Interviewer: How does a binder grip exposed hydrophobic side chains ringed by acidic ones? That is the problem at this mostly helical site on QseB, a transcriptional regulatory protein from Deinococci.

The target sequence: MRILVVEDEPDIAEPVTLLLSREGYEAAWAPDLDSAWEEFLAAEPALLVLDVMLPEGEDAGFTFARQVREGGYSGSILFLTARDSLEDRVAGLNLGGDDYLVKPFALEELLARVRALLRRGAQHKGGRFQRGDLAVDLVARKAYWKGEEIGLTLKEFALLETLCLNPDRLFTPEELADRLFPGRDTAVRMVRIYIHRLRQKLAPEVVRTGAGGYGLGLPE

The starting 92-residue minibinder: GEEERERILRELIRELRAEVRREAPDVTPEEARRAHGPEFRSGAYFSANLLIRAFRATPPQVKGLLNDPEARELFSRLGVAYVRRERRRRAQ

Structure prediction before any mutation:
């Protein structure tokens, strides 16, 4: 599994990177956001170990996390941070089940949190979603209907993924619009178009319409 | 092979040109070269990320794309457009 350590302080980053490599992970180190982007784009990690404060600013790590999440990154994020800044900022960022580690920290504590996050992520990332005739490979980002691979665009797959990760939930058109088409005035209409496309490419029963929203339509 | 890899790279660049036409029609190459700072670079990388994920580009293709002079210019123009949109969003 690949881990990207984004940390400008060598006295932190070097021991962390060495520890993770010795534990059998493919660890890479990026000291700033340009390097972090280049490493991320070259090989998307299963886990980001991400300092909140970087040379680009006090919130640079939060900005990076938001940007990769907006682009569809589903891997885990472990923040490294000062205690006081984490409480205010993690609550505002909604980083979805991720964890944090307050500096200074023991390397053993970092490793324990890395293992926990990768165990949790592996259960979701390595797993295929299967329900009725629908199969979705969340890692390869491929969808299958009755065993046949169905070509989906990036947005079509993102919509399907959203429904599959929360299979018992209904999402309002506004919620889906905010996730899929942020900042677009016509975003709710776009959601309806993409719902129609999923139904046409897969099957009508894949997406159900309920009271005020859309959800996965296939029975357990 | 090498012909298939180059063909895919040209397809990615064609898509990138189309994206610039849609999202950054008024950003000239000269404006992009003058735009300095981490927010512009982050915008360019974010735009590259979207393209790379959509086409599931391999590591060699990503390296080729990020080192291609035309692609870098196009990403930089998208980066300026991204920063302009973010600034408008914050002003509202």

Designer: The structures and binding outcomes here are all computed, not measured.

Interviewer: Binder I52 touches target L41, and binder Y82 hydrogen-bonds to target Q67. Does I52->K with Y82->F weaken binding, as my colleague thinks?

Designer: Yes, predicted binding falls sharply, with no reliable pose. Placing a charge against leucine may be costly, but so may losing the hydroxyl.

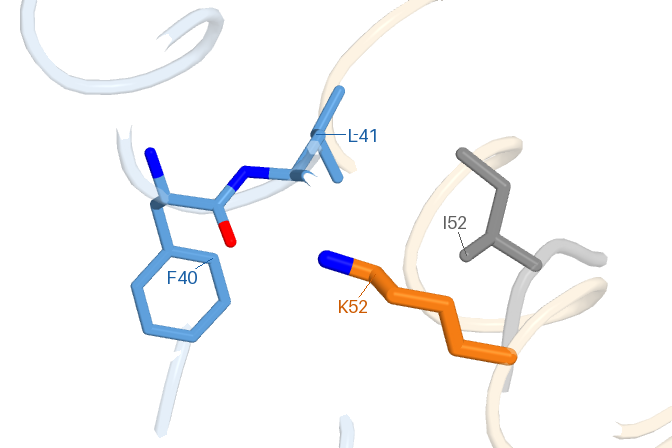
I52->K overlaid on the earlier pose near target F40 and L41, with the old side chain gray, the new orange and the target's residues blue. The close-ups each come from a single predicted structure, whose polar contacts are dashed; a bond that most other predictions lack is treated as absent in the text.

Interviewer: Binder Y45 contacts target D34, W37 and E38, and binder N49 contacts target W37 and L41. Binder F55 and R56 contact little or nothing. Before I order Y45->F, N49->F, F55->Q and R56->G together, do they hurt?

Designer: No, they help predicted binding, and this becomes the working design. Binder F45 keeps its packing but loses a hydrogen bond to target E38, while binder F49 spans target W37, F40, L41, V68 and G71. Filling that hydrophobic patch plausibly helps, though no mutation is isolated.

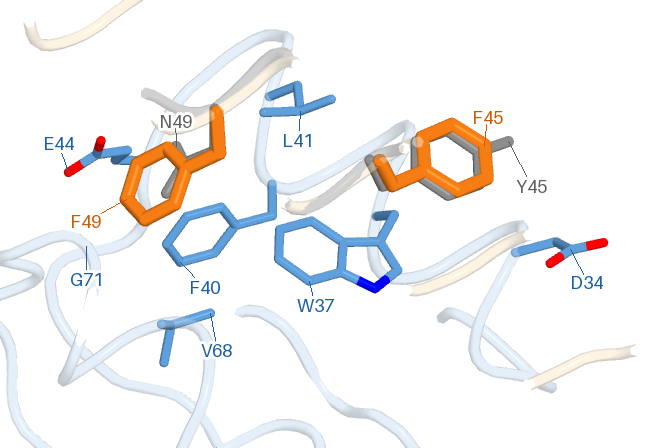
N49->F and Y45->F near target D34, W37, F40 and L41.

Interviewer: Binder S42 grazes target L33, W37 and Q67, and binder Y82 contacts target R66 and Q67. Is S42->W, F45->M, F49->M and Y82->E, which also replaces both new rings, an upgrade?

Designer: No, a large predicted downgrade. The tryptophan and both methionines sit against the target, but binder E82 disengages, and binder P38 and R41 lose packing. Those losses may outweigh the gains.

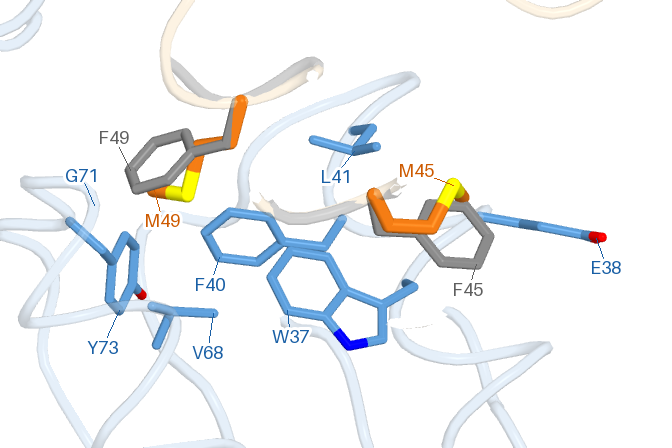
F49->M and F45->M near target W37, E38, L41 and Y73.

Interviewer: Binder R5, in helix 1, has no lasting target contact. Is the R5->A mutant worse?

Designer: No, predicted binding is comparable, as suits a position away from the interface. The alanine makes no contact either, and R5 stays.

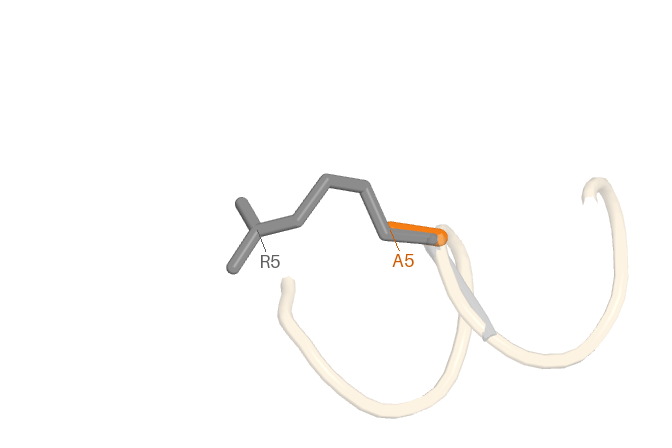
R5->A, with no target residue close enough to draw.

Interviewer: Binder V62, in a loop, brushes target L41. Does V62->T help or hurt?

Designer: It helps in the prediction and joins the working design. Binder T62 and L66 both settle against target L41, perhaps because threonine, similar in shape but more polar, seats the loop better.

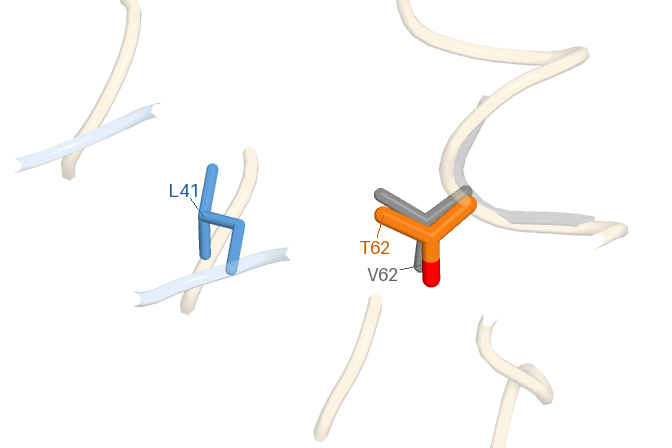
V62->T beside target L41.

Interviewer: Binder R53 forms a salt bridge with target E44 and hydrogen-bonds to the target backbone at G71 and G72. My colleague expects R53->N to bind more poorly. Do you agree?

Designer: Yes, predicted binding weakens. Asparagine keeps only the bond to target G71, probably lacking the reach and charge for the rest.

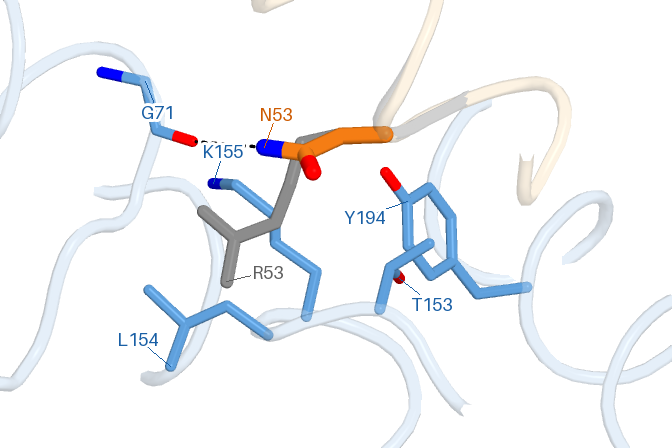
R53->N with target G71, T153, L154, K155 and Y194.

Interviewer: Binder S42 only skims the target, and binder A54 has no steady contact. Before I order S42->N with A54->K, does the pair hurt?

Designer: No, it improves predicted binding, and both carry forward. Binder N42 hydrogen-bonds to target Q67, while binder K54 stays clear. The new bond is a likely explanation, though a contribution from the lysine can't be excluded.

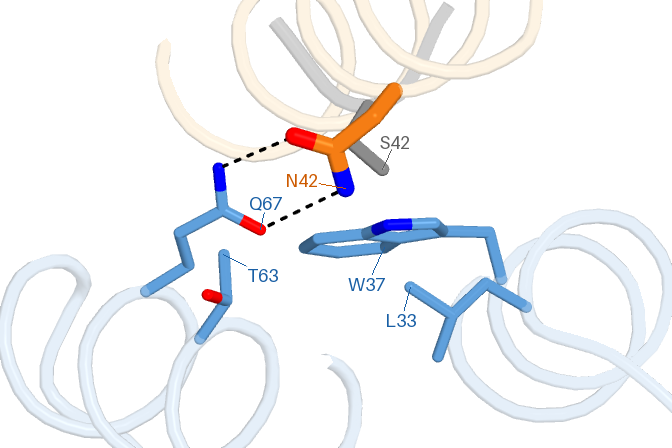
S42->N near target L33, W37, T63 and Q67.

Interviewer: Binder I52 now just grazes target L41. Is I52->V an upgrade?

Designer: No, a sideways move in the prediction, so I52 stays. Valine makes the same glancing contact, suggesting the extra carbon adds little.

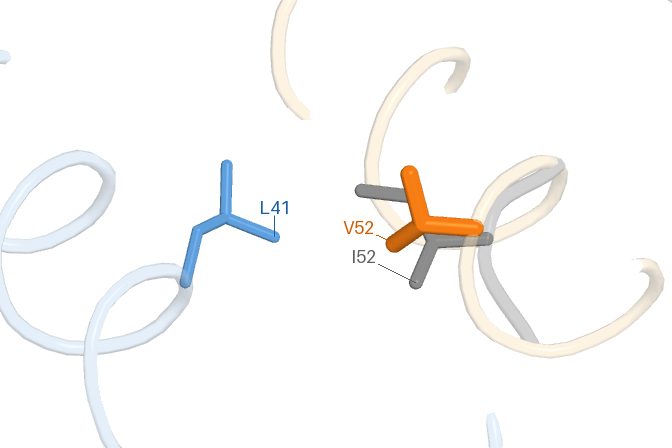
I52->V beside target L41.

Interviewer: Binder F45 lies across target D34, W37 and E38. Is the F45->V mutant worse?

Designer: Yes, it is predicted to be worse. Valine reaches only target W37, and binder P38 and R41 lose packing too. The broad ring probably helps seat this stretch of helix 3.

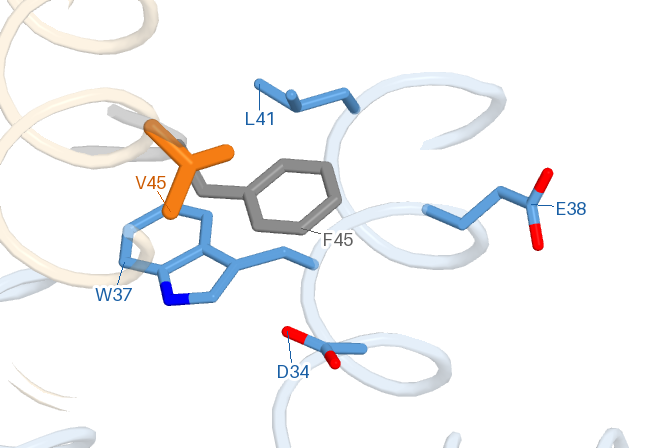
F45->V near target D34, W37, E38 and L41.

Interviewer: Binder F49 covers the hydrophobic patch around target F40. Does F49->I help or hurt?

Designer: It hurts predicted binding badly, leaving no dependable pose. Isoleucine is hydrophobic too, so this lone mutation suggests that the ring's size and flat shape matter.

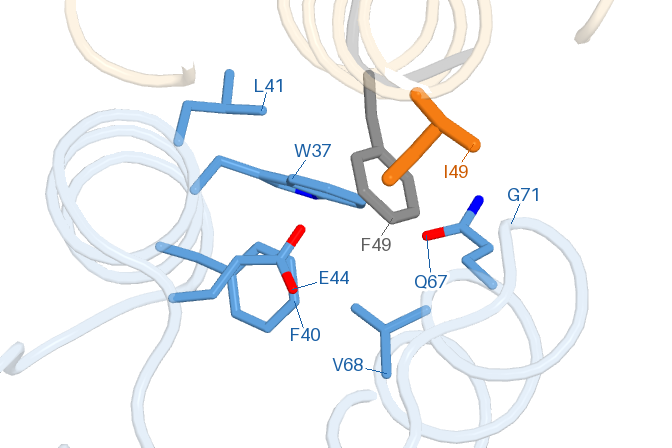
F49->I overlaid on the earlier pose near target W37, F40, L41 and V68.

Interviewer: Binder F46 rests on target W37, Q67 and E70, beside the patch under binder F49. Is my colleague right that F46->K with F49->S binds more poorly?

Designer: Yes, far more poorly by prediction, and no convincing complex emerges. Two polar replacements probably strip away much of the hydrophobic interface.

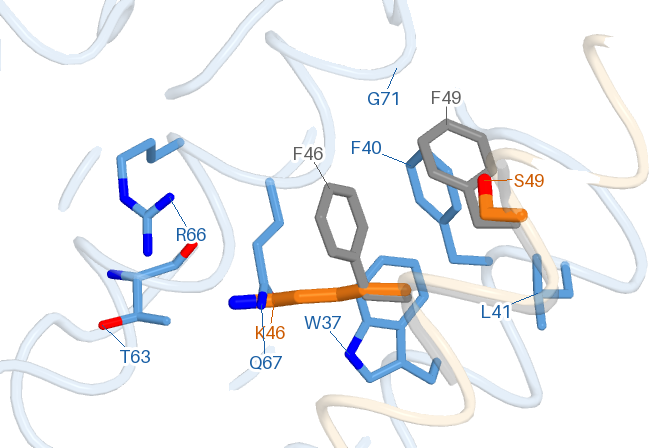
F49->S and F46->K overlaid on the earlier pose near target W37, F40 and Q67.

Interviewer: Before I order F46->L alone, does replacing that same ring hurt?

Designer: Yes, predicted binding suffers. Leucine keeps target W37 and Q67 but misses E70, so it probably covers too little surface.

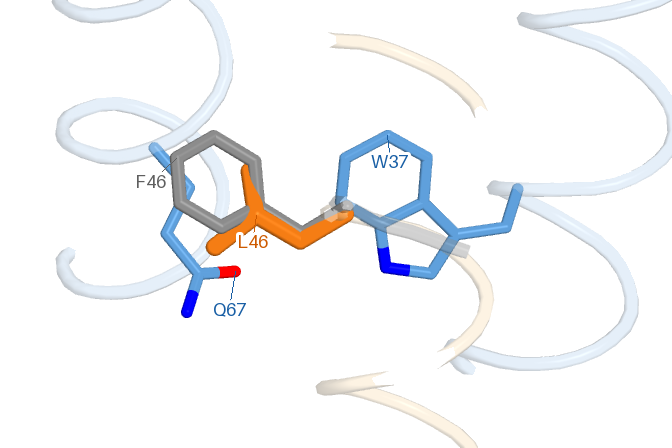
F46->L beside target W37 and Q67.

Interviewer: Binder R41 pairs with target D34, binder L50 brushes target G71, binder P59 touches target A42, and binder Y82 hydrogen-bonds to target R66 and Q67. Is combining R41->K, L50->K, P59->I and Y82->F an upgrade?

Designer: No, a steep predicted downgrade. Phenylalanine cannot make tyrosine's hydrogen bonds, but without a trustworthy pose, contacts can't identify the cause.

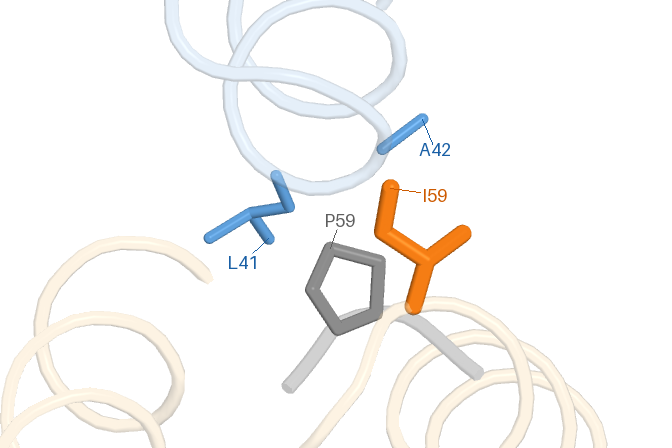
P59->I overlaid on the earlier pose near target L41 and A42.

Interviewer: Binder F46 and F49 share target W37, while the binder's loop residues G56 and Q61 make no steady contact. Is a mutant with F46->A, F49->Y, G56->R and Q61->F worse?

Designer: Yes, far worse as modelled. Binder Y49 keeps the patch and hydrogen-bonds to target E44, but binder A46 misses target E70, and binder R53 loses its bond to target G71. Neither loop replacement engages. Removing the ring at 46 may contribute, so tyrosine alone can't be blamed.

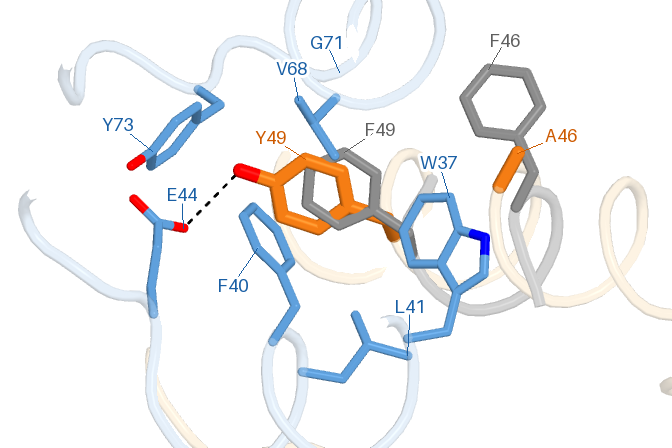
F49->Y and F46->A near target W37, F40, E44 and Y73.

Interviewer: Binder N42 bonds to target Q67, and binder F49 fills the patch. Does N42->D with F49->V help or hurt?

Designer: It greatly hurts predicted binding, and the pose is uncertain. Valine probably underfills the patch, and aspartate brings negative charge toward an acidic surface.

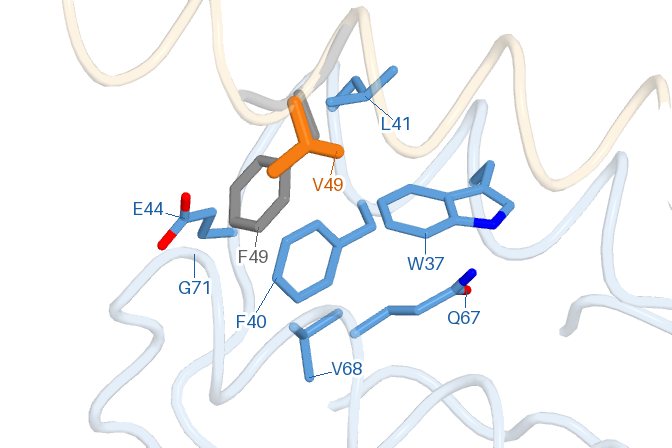
F49->V overlaid on the earlier pose near target W37, F40, L41 and V68.

Interviewer: Binder N42 and Y82 both bond to target Q67, while binder F45 and P59 rest on target W37 and A42, respectively. My colleague suspects that combining N42->E, F45->Y, P59->I and Y82->E weakens binding. Does it?

Designer: Yes, severely in the prediction, and the pose shifts. Binder Y45 and I59 preserve their packing, but binder E82 loses contact and binder E42 sits near target D34 and E56. Charge repulsion is a plausible contributor.

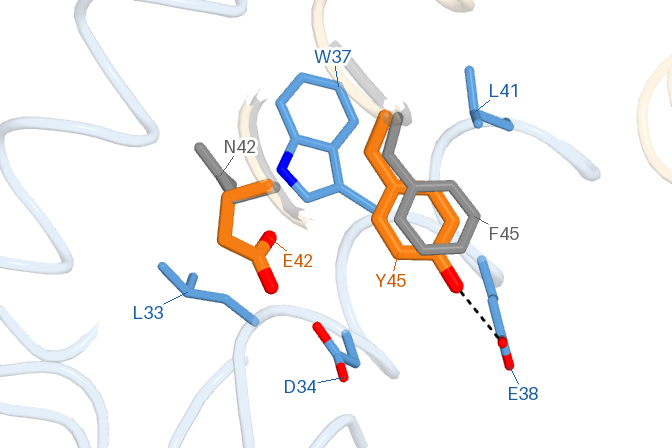
F45->Y and N42->E near target L33, D34, W37 and E38.

Interviewer: Binder F45, P59 and Y82 still have those contacts in the working design, and binder L66 skims target L41. Before I order F45->R, P59->Y, L66->F and Y82->E together, do they hurt?

Designer: Yes, predicted binding suffers greatly. Yet binder R45 forms salt bridges with target D34 and E38, binder E82 pairs with target R66, and binder Y59 bonds to target E38. Binder F66 makes no steady contact. The contacts don't readily explain the drop, though exposed salt bridges may poorly replace aromatic packing.

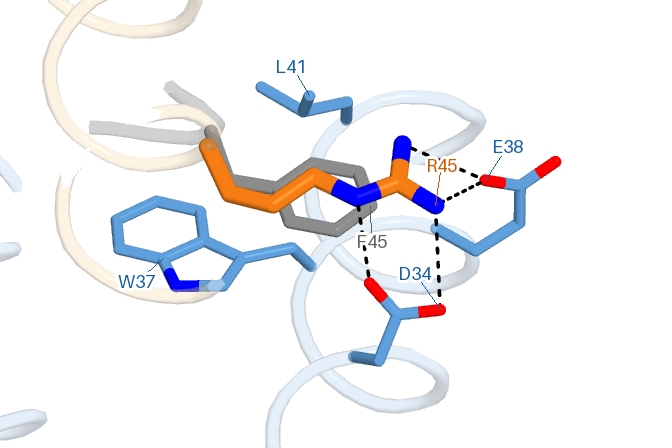
F45->R near target D34, W37, E38 and L41.

Interviewer: Binder R41 pairs with target D34, binder F45 and F46 meet target W37, and binder P59 meets target A42. Is combining R41->V, F45->L, F46->Y and P59->L an upgrade?

Designer: No, a major predicted downgrade, without a credible pose. Losing a salt bridge while altering both rings may be responsible.

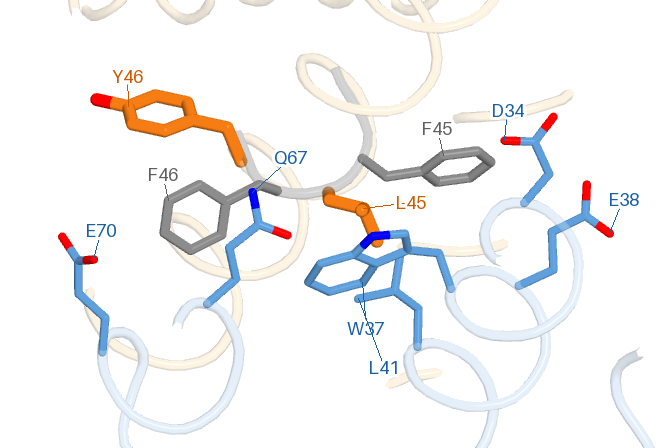
F45->L and F46->Y overlaid on the earlier pose near target D34, W37, Q67 and E70.

Interviewer: Which design comes out best?

Designer: The one carrying S42->N, Y45->F, N49->F, A54->K, F55->Q, R56->G and V62->T. It is predicted to bind far better than the start, with a confidently modelled interface.

Its sequence: GEEERERILRELIRELRAEVRREAPDVTPEEARRAHGPEFRNGAFFSAFLLIRKQGATPPQTKGLLNDPEARELFSRLGVAYVRRERRRRAQ

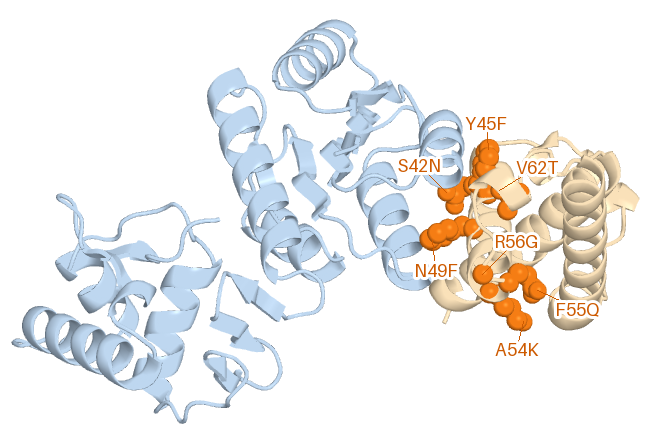
The final complex, with the target pale blue, the binder pale orange and side chains that differ from the start as orange spheres.

Interviewer: So what does this target want from a binder?

Designer: The predictions favor an aromatic face on binder helix 3, with F45, F46 and F49 gathered around target W37 and the last of these filling the hydrophobic patch. Polar partners line the rim: binder R41 and R53 pair with target D34 and E44, while binder N42 and Y82 hydrogen-bond to target Q67. Threonine is favored over valine at binder loop position 62.

They disfavor smaller aliphatic replacements for the three rings, especially at binder 49, and asparagine in place of binder R53. Acids at binder 42 or 82 also look risky, although that evidence comes only from combined mutations.